Mutations in an antibody Fv modelled against a DUF1491 family protein

The target was a DUF1491 family protein from Alphaproteobacteria.

Target sequence: MHDIQAKLLLSVQRALLGAVSSRLRAVTCRWEGVGITLRFVFDGEPADLDFEDAGIVAAEVAADFPAPWTVDEDIARLDYPDDLRPGALALWAFRRKESAMTGNPR

Starting Fv, with its heavy chain (HC) and light chain (LC) each numbered sequentially: VH: EVQLVQSGAEVKKPGESLKISCKGSGYTLSSDWIGWVRQMPGKGLEWMGDINLNNSKTYYSEKFKVQVTISADKSISTAYLQWSSLKASDTAMYYCARRAGDSNQRFEYWGQGTLVTVSS VL: DIVMTQTPLSLSVTPGQPASISCRSSQSLRDFLGNNFLHWYLQKPGQSPQLLIYEGSKRAEGVPDRFSGSGSGTDFTLKISRVEAEDVGVYYCMQGFQRPLTFGQGTKVEIK

Predicted structure:
């Protein structure tokens, strides 16, 4: 677990700059062989813009990896306060601050 | 739980078009990738391609990418495999399969298969 | 493309006897984490394939412990400690390391 894990996390975190909406609860990722999966979890039904933003993030991540690497986005809905952990991939690139004391953000 | 139900067997003539379907049911938080696998009579399994049902992102085996079209209708959780002009060599069993939710391209759930027969 | 080669292609076994199937890949299926992206399927007569072993050695849910997988990198083995009548069918290895996904030729297991 060395250069590839750090490279992936840095790539995803950079690609997320300017691409995080208030409804995005988490981005987790992994690689298997030479396949990278980015999992985006949304609070509420993802809008067309959310799919577009996820695709752009995936494309920016793919630009940091040479062939034959692939990057696939996986988009899911899991409304707050349902637990993010059962569906999470191994590496956490982003997690929304979710306040139990201030109620349920949307 | 997860089920994949494919459209019924087809008997066609060369040159005809065909679109077969694979409808998924059950819920998942993560993976909506459906793969298509061909098995020619008396032969082994061949991966044709896969599609993400949420965004229609599609990968093809090089062998099949000009022979078939893989598509999806997210609203009814259905993937399709389509030929514009069938050949006798397209006679085969066609399976759809769904990858495991947290996985690398292994197939955990399989449809029952659709037998396509193309003969004069 | 990763080529998967199975041996033997056919196997005739007396009930209760062991069976062993070999699968070799043209390149390593082991990633940097040490996981092997090699999976075994069984297709019983008239049925769809079903997952038996994943990641080289992990049994899928509901698979009897008489089935075991071993190996790493490029060389993998599926073993059935005592073949039963319900084990008849064609066994396939498949690599999930990269697209295109590829299968071995299959090994037909019969009871004699």
């Amino acid at each position: 677990m060395h250069d590839i894990q750090a490279k992936l996390l840095l790539s995803v975190q950079r690609a997320l700059l300017g691409a995080v909406s208030s409804r995005l609860r988490a981005v987790t990722c992994r690689w298997e062989g030479v396949g990278i999966t980015l999992r985006f979890v949304f609070d509420g039904e993802p809008a067309d813009l959310d799919f577009e933003d996820a695709g752009i993030v995936a494309a920016e991540v793919a630009a940091d990896f040479p062939a034959p690497w692939t990057v696939d986005e996986d988009i899911a809905r899991l409304d707050y306060p349902d637990d993010l952990r059962p569906g999470a991939l191994a590496l956490w690139a982003f997690r929304r601050k979710e306040s139990a004391m201030t109620g349920n953000p949307r | 739980e997860v089920q994949l139900v494919q459209s019924g067997a087809e008997v066609k003539k060369p040159g005809e078009s065909l679109k077969i379907s694979c409808k998924g049911s059950g819920y998942t938080l993560s993976s909506d990738w459906i793969g298509w696998v061909r098995q020619m009579p008396g032969k082994g399994l061949e991966w044709m391609g896969d599609i993400n049902l949420n965004n229609s992102k599609t990968y093809y085996s090089e062998k099949f990418k000009v022979q078939v079209t893989i598509s999806a209708d997210k609203s009814i959780s259905t993937a399709y495999l389509q030929w514009s002009s069938l050949k006798a060599s397209d006679t085969a069993m066609y399976y759809c399969a769904r990858r495991a939710g947290d996985s690398n391209q292994r197939f955990e759930y399989w449809g029952q298969g659709t037998l396509v027969t193309v003969s004069s | 493309d990763i080529v998967m080669t199975q041996t033997p292609l056919s196997l005739s076994v007396t009930p209760g006897q062991p069976a062993s199937i070999s699968c070799r890949s043209s390149q390593s299926l082991r990633d940097f984490l040490g996981n092997n992206f090699l999976h075994w399927y069984l297709q019983k007569p008239g049925q769809s394939p079903q997952l038996l072993i994943y990641e080289g050695s992990k049994r899928a849910e509901g698979v009897p412990d008489r089935f075991s997988g071993s190996g790493s990198g490029t060389d993998f083995t599926l073993k059935i400690s005592r073949v039963e009548a319900e084990d008849v069918g064609v066994y396939y290895c498949m690599q999930g390391f990269q697209r295109p996904l590829t299968f071995g030729q299959g090994t037909k297991v019969e009871i004699k």

All structures and binding outcomes here were computed predictions, and none was checked by experiment.

The first mutant was LC D31K/F37H. In the starting parent, LC Asp31 grazed target Trp31, Glu32 and Gly33, while LC Phe37 rested against the latter two. The pair was predicted to reduce affinity for the target and was dropped. The mutant could not be placed reliably on the target, so neither mutation could be singled out.

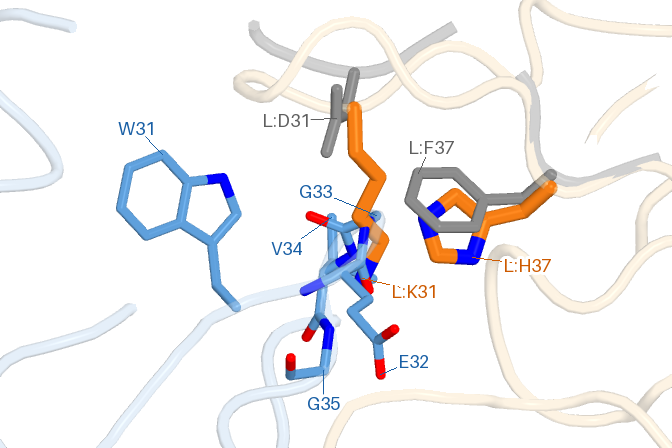
LC D31K/F37H laid onto the parent's pose near target Trp31, Glu32 and Gly33, with old side chains gray, new ones orange and target residues blue. Only one of the repeated predictions is pictured each time, with dashes for its possible hydrogen bonds; the description keeps to bonds found in a majority of the models.

HC N54L replaced an asparagine in CDR-H2 that lay against target Phe51. The model suggested that it left affinity lower than before, and the parent was retained. Leucine is ordinarily a reasonable partner for an aromatic ring, and without a dependable bound structure the loss went unexplained.

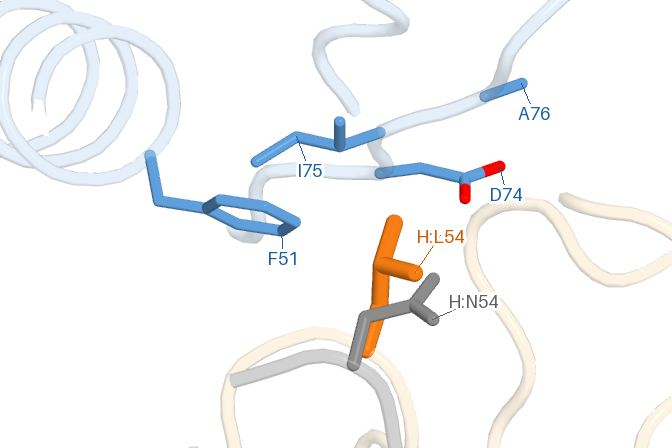
HC N54L overlaid on the parent's pose beside target Phe51.

HC Y59F/R99I/G101I was combined with LC F32L. HC Tyr59 had touched target Thr70 and hydrogen-bonded to Asp72, HC Arg99 had brushed target Thr37, the HC Gly101 backbone had bonded to target Arg39, and LC Phe32 had met target Ile4. Predicted binding trailed that of the parent, which was kept. No clear binding mode emerged, leaving the missing tyrosine hydroxyl as only one possible cause.

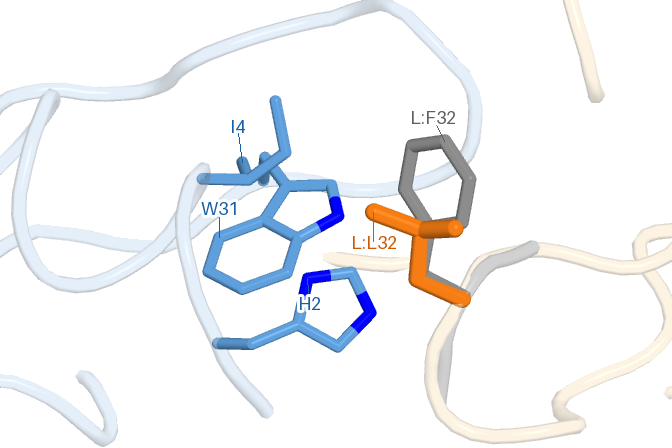
LC F32L overlaid on the parent's pose near target His2, Ile4 and Trp31.

HC L29V with LC D31R shortened a leucine that contacted target Leu78 and reversed a charge at the edge of target Trp31, Glu32 and Gly33. Compared with the parent, the pair was predicted to weaken binding and was set aside. The complex was too uncertain to show why.

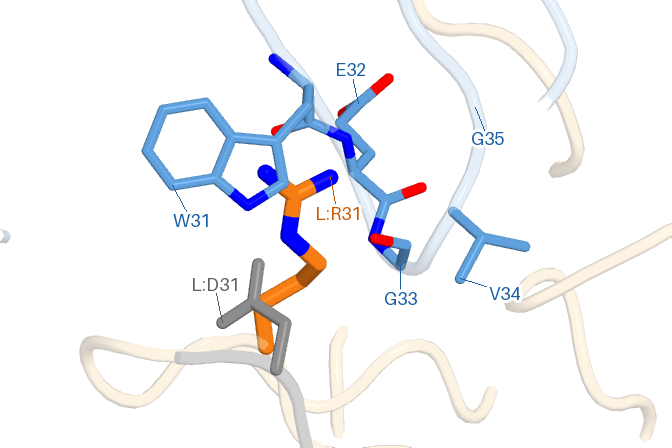
LC D31R superimposed on the parent's pose near target Trp31, Glu32 and Gly33.

LC Q98I changed a CDR-L3 glutamine in marginal contact with target Val34 and Pro68. The model put affinity lower than before, so glutamine stayed. The mutant had no well-defined placement, and such light contacts in the parent did not account for the decline.

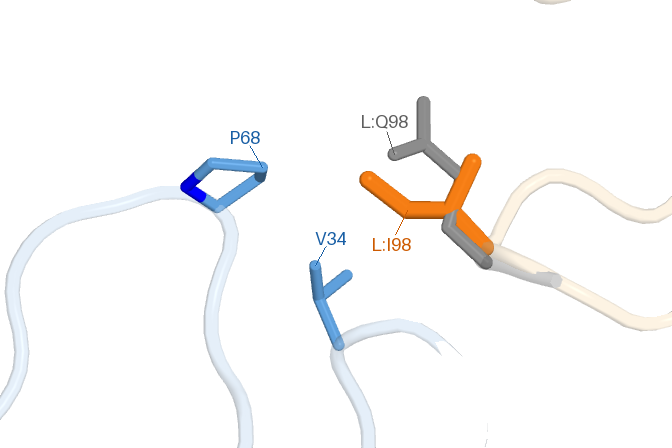
LC Q98I laid onto the parent's pose beside target Val34 and Pro68.

HC S30Y/N54I/K57I came with LC F97Y. HC Ser30 had skimmed target Arg39 and Asp74, and HC Asn54 had touched target Phe51. HC Lys57 had bonded to the target Val71 backbone and paired with Glu73, while LC Phe97 lay over target Gly33 and Val34, sharing a main-chain hydrogen bond with the latter. Computed binding fell behind that of the parent, and the set was discarded. Removing the lysine's salt bridge may have contributed, but no trustworthy structure was obtained.

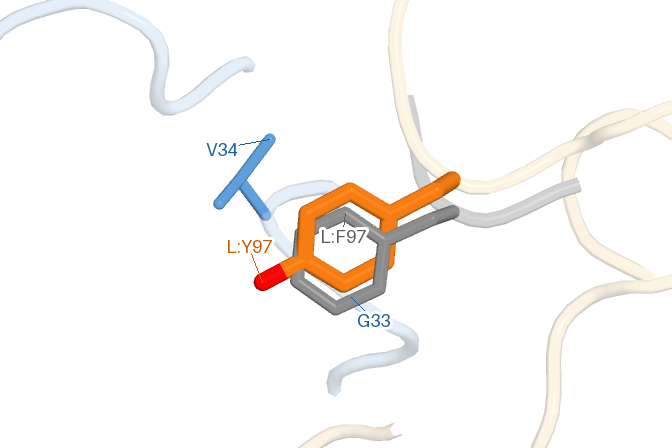
LC F97Y beside target Gly33 and Val34.

HC R99G/N104F altered CDR-H3, where the arginine just reached target Thr37 and the asparagine's backbone bonded to target Glu32. The pair was predicted to reduce affinity and was not adopted. Its contacts could not be established, although a flexible glycine and a bulky ring might have disturbed the loop's shape.

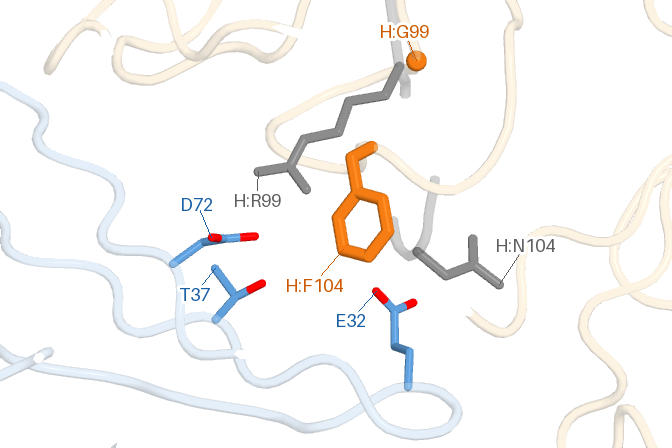
HC R99G/N104F overlaid on the parent's pose near target Glu32, Thr37 and Asp72.

HC N55D/G101S/N104R was joined by LC L33D. HC Asn55 had hydrogen-bonded to target Glu73, and the backbones of HC Gly101 and Asn104 to target Arg39 and Glu32, respectively. LC Leu33 had leaned on target Met1 and Trp31. The model indicated lower affinity than before, and the parent stood. Repulsion between HC Asp55 and target Glu73 was a plausible factor, with no reliable pose to support it.

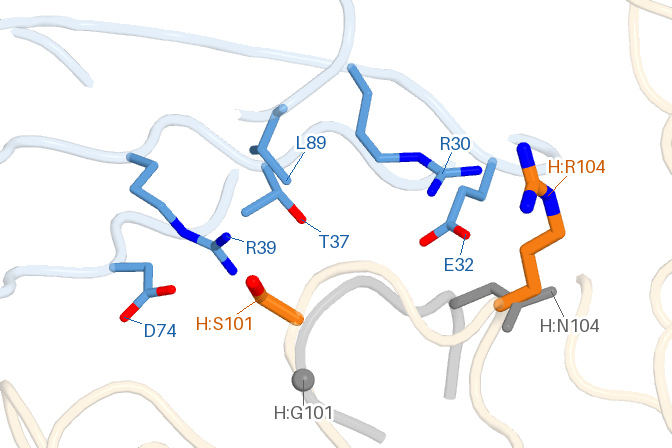
HC G101S/N104R laid onto the parent's pose near target Arg30, Glu32, Thr37 and Arg39.

HC L29M/S30D changed neighbours in CDR-H1, the leucine against target Leu78 and the serine at the fringe of target Arg39 and Asp74. Predicted binding fell short of the parent's, so neither was kept. The mutant's position on the target was unresolved, as was the cause.

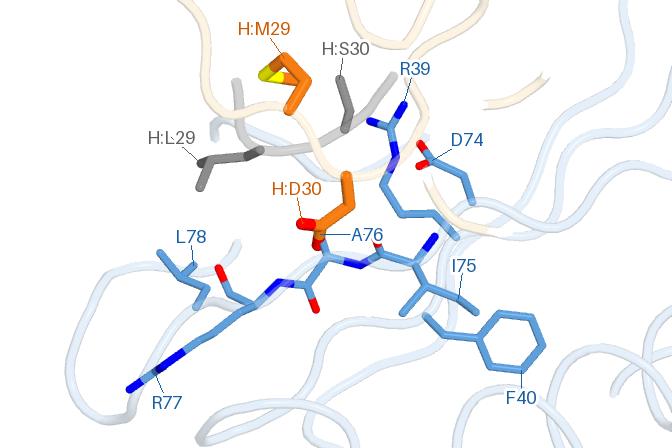
HC L29M/S30D superimposed on the parent's pose near target Arg39, Asp74 and Leu78.

HC W33R replaced a CDR-H1 tryptophan that rested against target Asp72. Compared with the parent, it was predicted to enhance affinity greatly, and this mutant became the parent. The arginine kept the contact and added a salt bridge to Asp72, probably suiting the carboxylate better than a neutral indole had. Elsewhere, HC Asp102 gained a salt bridge to target Arg39 and a contact with Leu89, while HC Leu29 lost touch with target Leu78.

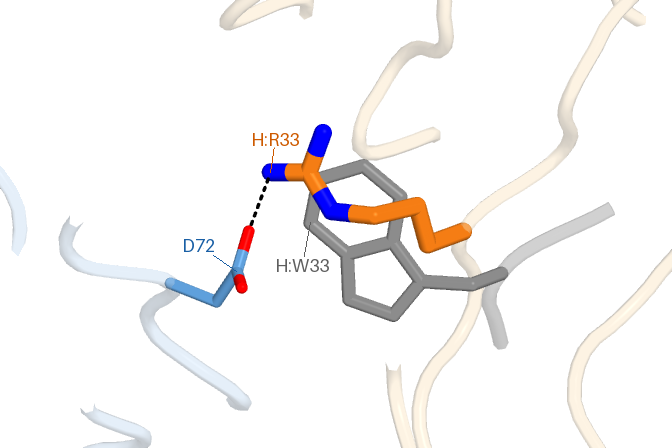
HC W33R beside target Asp72.

HC G101E was paired with LC L33N. In this parent the glycine had no persistent target contact, and the leucine lay against target Trp31. The model suggested higher affinity than before, and both were carried forward. LC Asn33 still touched Trp31 and now hydrogen-bonded to its backbone, and LC Phe32 also met that tryptophan. HC Glu101 found no steady partner, and HC Asp102 lost its newly gained contacts. The closer engagement of target Trp31 seemed the likely benefit, although neither mutation was tested alone.

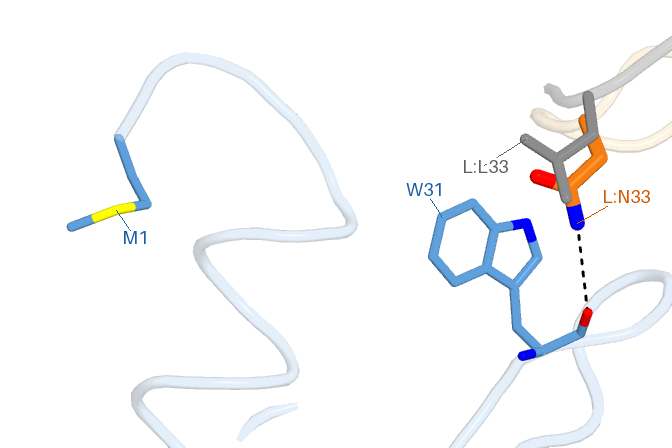
LC L33N beside target Met1 and Trp31.

LC D31Y replaced an aspartate that now sat against target Gly33 and hydrogen-bonded to its backbone. Predicted binding trailed far behind that of the parent, and aspartate was retained. The tyrosine reached target Ile4 and Trp31, but the bond to Gly33 disappeared. LC Phe32 also parted from target Trp31 and Trp69, and LC Asn33 lost its bond to the target backbone. The small aspartate had apparently helped to position its neighbours in CDR-L1.

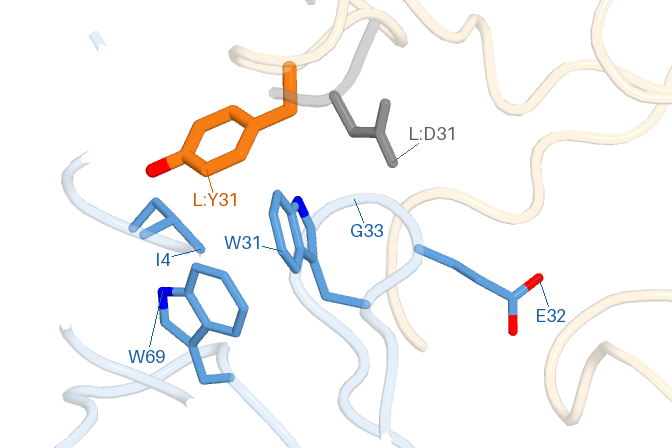
LC D31Y among target Ile4, Trp31, Gly33 and Trp69.

HC N52T/N54V/Q105R was combined with LC F37L. HC Asn52 had bonded to the target Glu73 backbone, and HC Asn54 had touched target Phe51. HC Gln105 had lain along target Glu32 and bonded to its backbone, while LC Phe37 covered target Glu32 and Gly33. Together the mutations were predicted to enhance affinity, and all passed into the parent.

HC Val54 and LC Leu37 preserved the packing at their positions, whereas HC Thr52 only grazed target Asp72 and Glu73. HC Arg105 stayed against target Glu32 and hydrogen-bonded to Thr70, and LC Asn33 gained a further bond to target Trp31. These gains may have outweighed the losses, which included a salt bridge from HC Arg99 to target Asp74 and a contact from HC Asn104 to target Asp72. No single mutation could be credited.

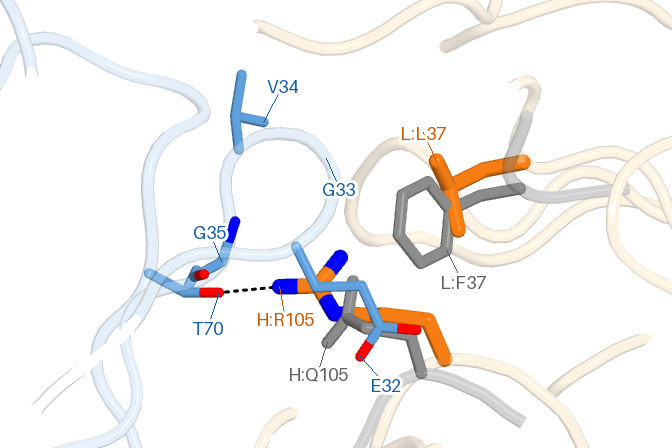
HC Q105R and LC F37L near target Glu32, Gly33 and Thr70.

HC R33N/K57L came with LC D31K/F32P. HC Arg33 and Lys57 had formed salt bridges with target Asp72 and Glu73, respectively, the lysine also bonding to the Val71 backbone. LC Asp31 had held target Gly33, and LC Phe32 had nestled among target Ile4, Trp31 and Trp69. The model left affinity far lower than before, and the mutant was rejected. The Fv bound in a different pose, with HC Asn33 unengaged, HC Leu57 on target Gly35, LC Lys31 on target Phe51, and LC Pro32 on target Asp48 and Phe51. Removing several anchors at once had probably undone the original arrangement.

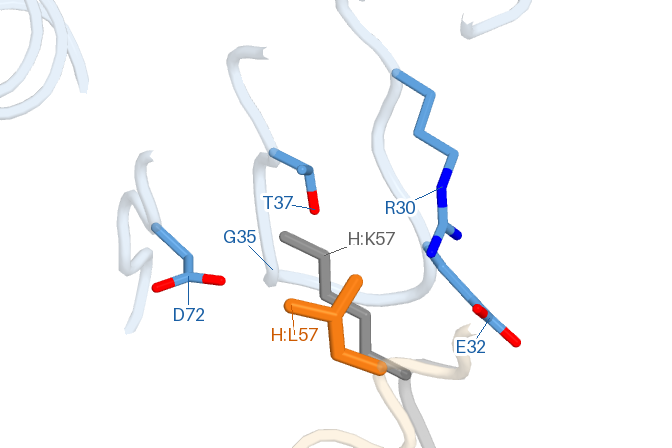
HC K57L, with the parent laid onto the new pose, near target Glu32, Gly35, Thr37 and Asp72.

HC R33W restored tryptophan in place of the arginine paired with target Asp72. Computed binding fell far short of the parent's, and arginine stayed. No credible complex was found, but the result mirrored the forward mutation and supported the inference that a positive charge mattered here.

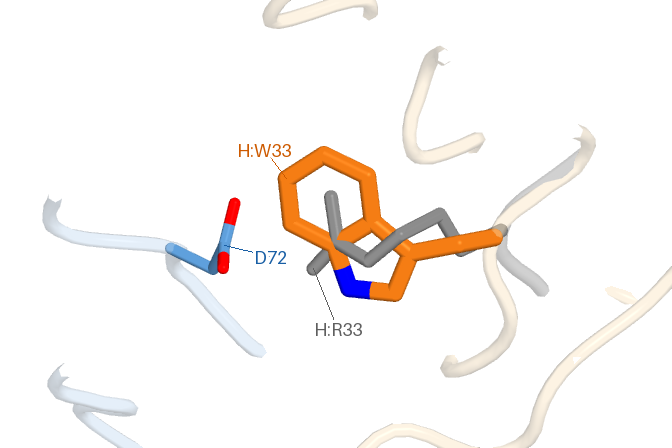
HC R33W overlaid on the parent's pose beside target Asp72.

HC S30H/R33Y was joined by LC F32M/L37R. HC Ser30 had brushed target Arg39 and Asp74, and HC Arg33 had paired with target Asp72. LC Phe32 had contacted target Ile4, Trp31 and Trp69, and LC Leu37 target Glu32 and Gly33. The set was predicted to reduce affinity sharply and was dropped.

In a shifted pose, HC His30 met target Phe51, HC Tyr33 had no stable partner, and LC Met32 kept only target Trp31. LC Arg37 formed a salt bridge with target Glu32 but approached the like charge of target Arg30. The new ion pair probably could not offset that repulsion, the thinner packing and the lost bridge to Asp72.

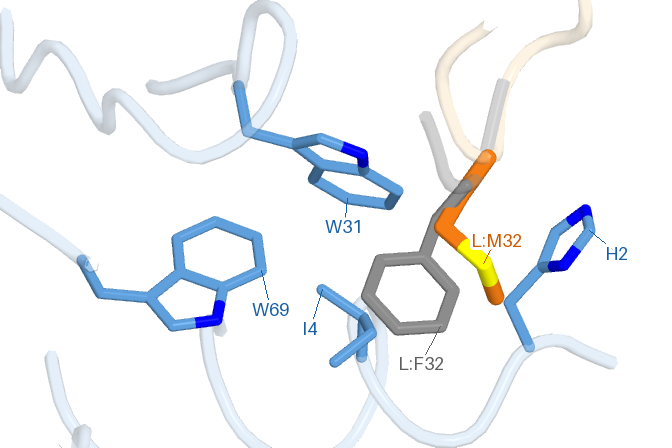
LC F32M among target His2, Ile4, Trp31 and Trp69.

HC R105H was combined with LC N33Q/L37D/R99N. HC Arg105 had engaged target Glu32 and Thr70, LC Asn33 had bonded to target Trp31, and LC Leu37 had touched target Glu32 and Gly33. LC Arg99 had bonded to target Thr70 and paired with Asp72. Predicted binding lagged far behind that of the parent, which was kept. The bound geometry was uncertain, but losing a salt bridge and placing an acid beside target Glu32 could both have been costly.

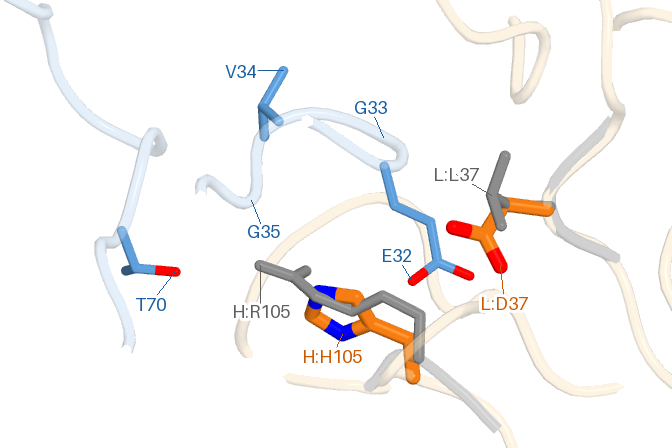
HC R105H and LC L37D laid onto the parent's pose near target Glu32, Gly33 and Thr70.

The best design in the series carried HC W33R/N52T/N54V/G101E/Q105R and LC L33N/F37L. It had a confidently modelled interface and ranked far above the start in predicted binding.

Final sequence: VH: EVQLVQSGAEVKKPGESLKISCKGSGYTLSSDRIGWVRQMPGKGLEWMGDITLVNSKTYYSEKFKVQVTISADKSISTAYLQWSSLKASDTAMYYCARRAEDSNRRFEYWGQGTLVTVSS VL: DIVMTQTPLSLSVTPGQPASISCRSSQSLRDFNGNNLLHWYLQKPGQSPQLLIYEGSKRAEGVPDRFSGSGSGTDFTLKISRVEAEDVGVYYCMQGFQRPLTFGQGTKVEIK

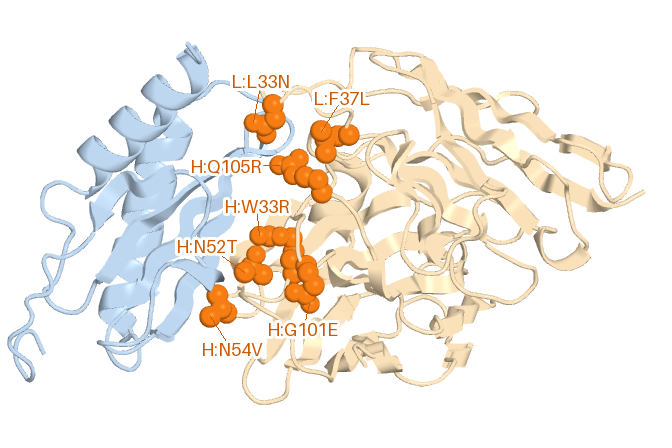
The final complex, with the target pale blue, the Fv pale orange and side chains that differ from the start shown as orange spheres.

The predictions favored, above all, positive side chains facing target Asp72 and Glu73. HC Arg33 had the clearest support, from single mutations in both directions. LC Arg99 shared Asp72 with it and HC Lys57 paired with Glu73, although these were replaced only in combinations. Along the same target strand, HC Tyr59 and Arg105 met Thr70, and HC Ser31 bonded to Asp74 and the Ile75 backbone.

Around target Trp31 to Val34, the predictions favored short polar groups that could bond to the backbone, namely LC Asp31 and Asn33, flanked by aromatic LC Phe32 and Phe97 and nonpolar LC Leu37. A compact valine at HC 54 was accommodated against target Phe51, although leucine introduced alone fared worse than asparagine. The changes to avoid were neutral replacements for HC Arg33, bulk at LC 31 and, on the weaker evidence of combined mutations, a charge at LC 37 or loss of the ring at LC 32.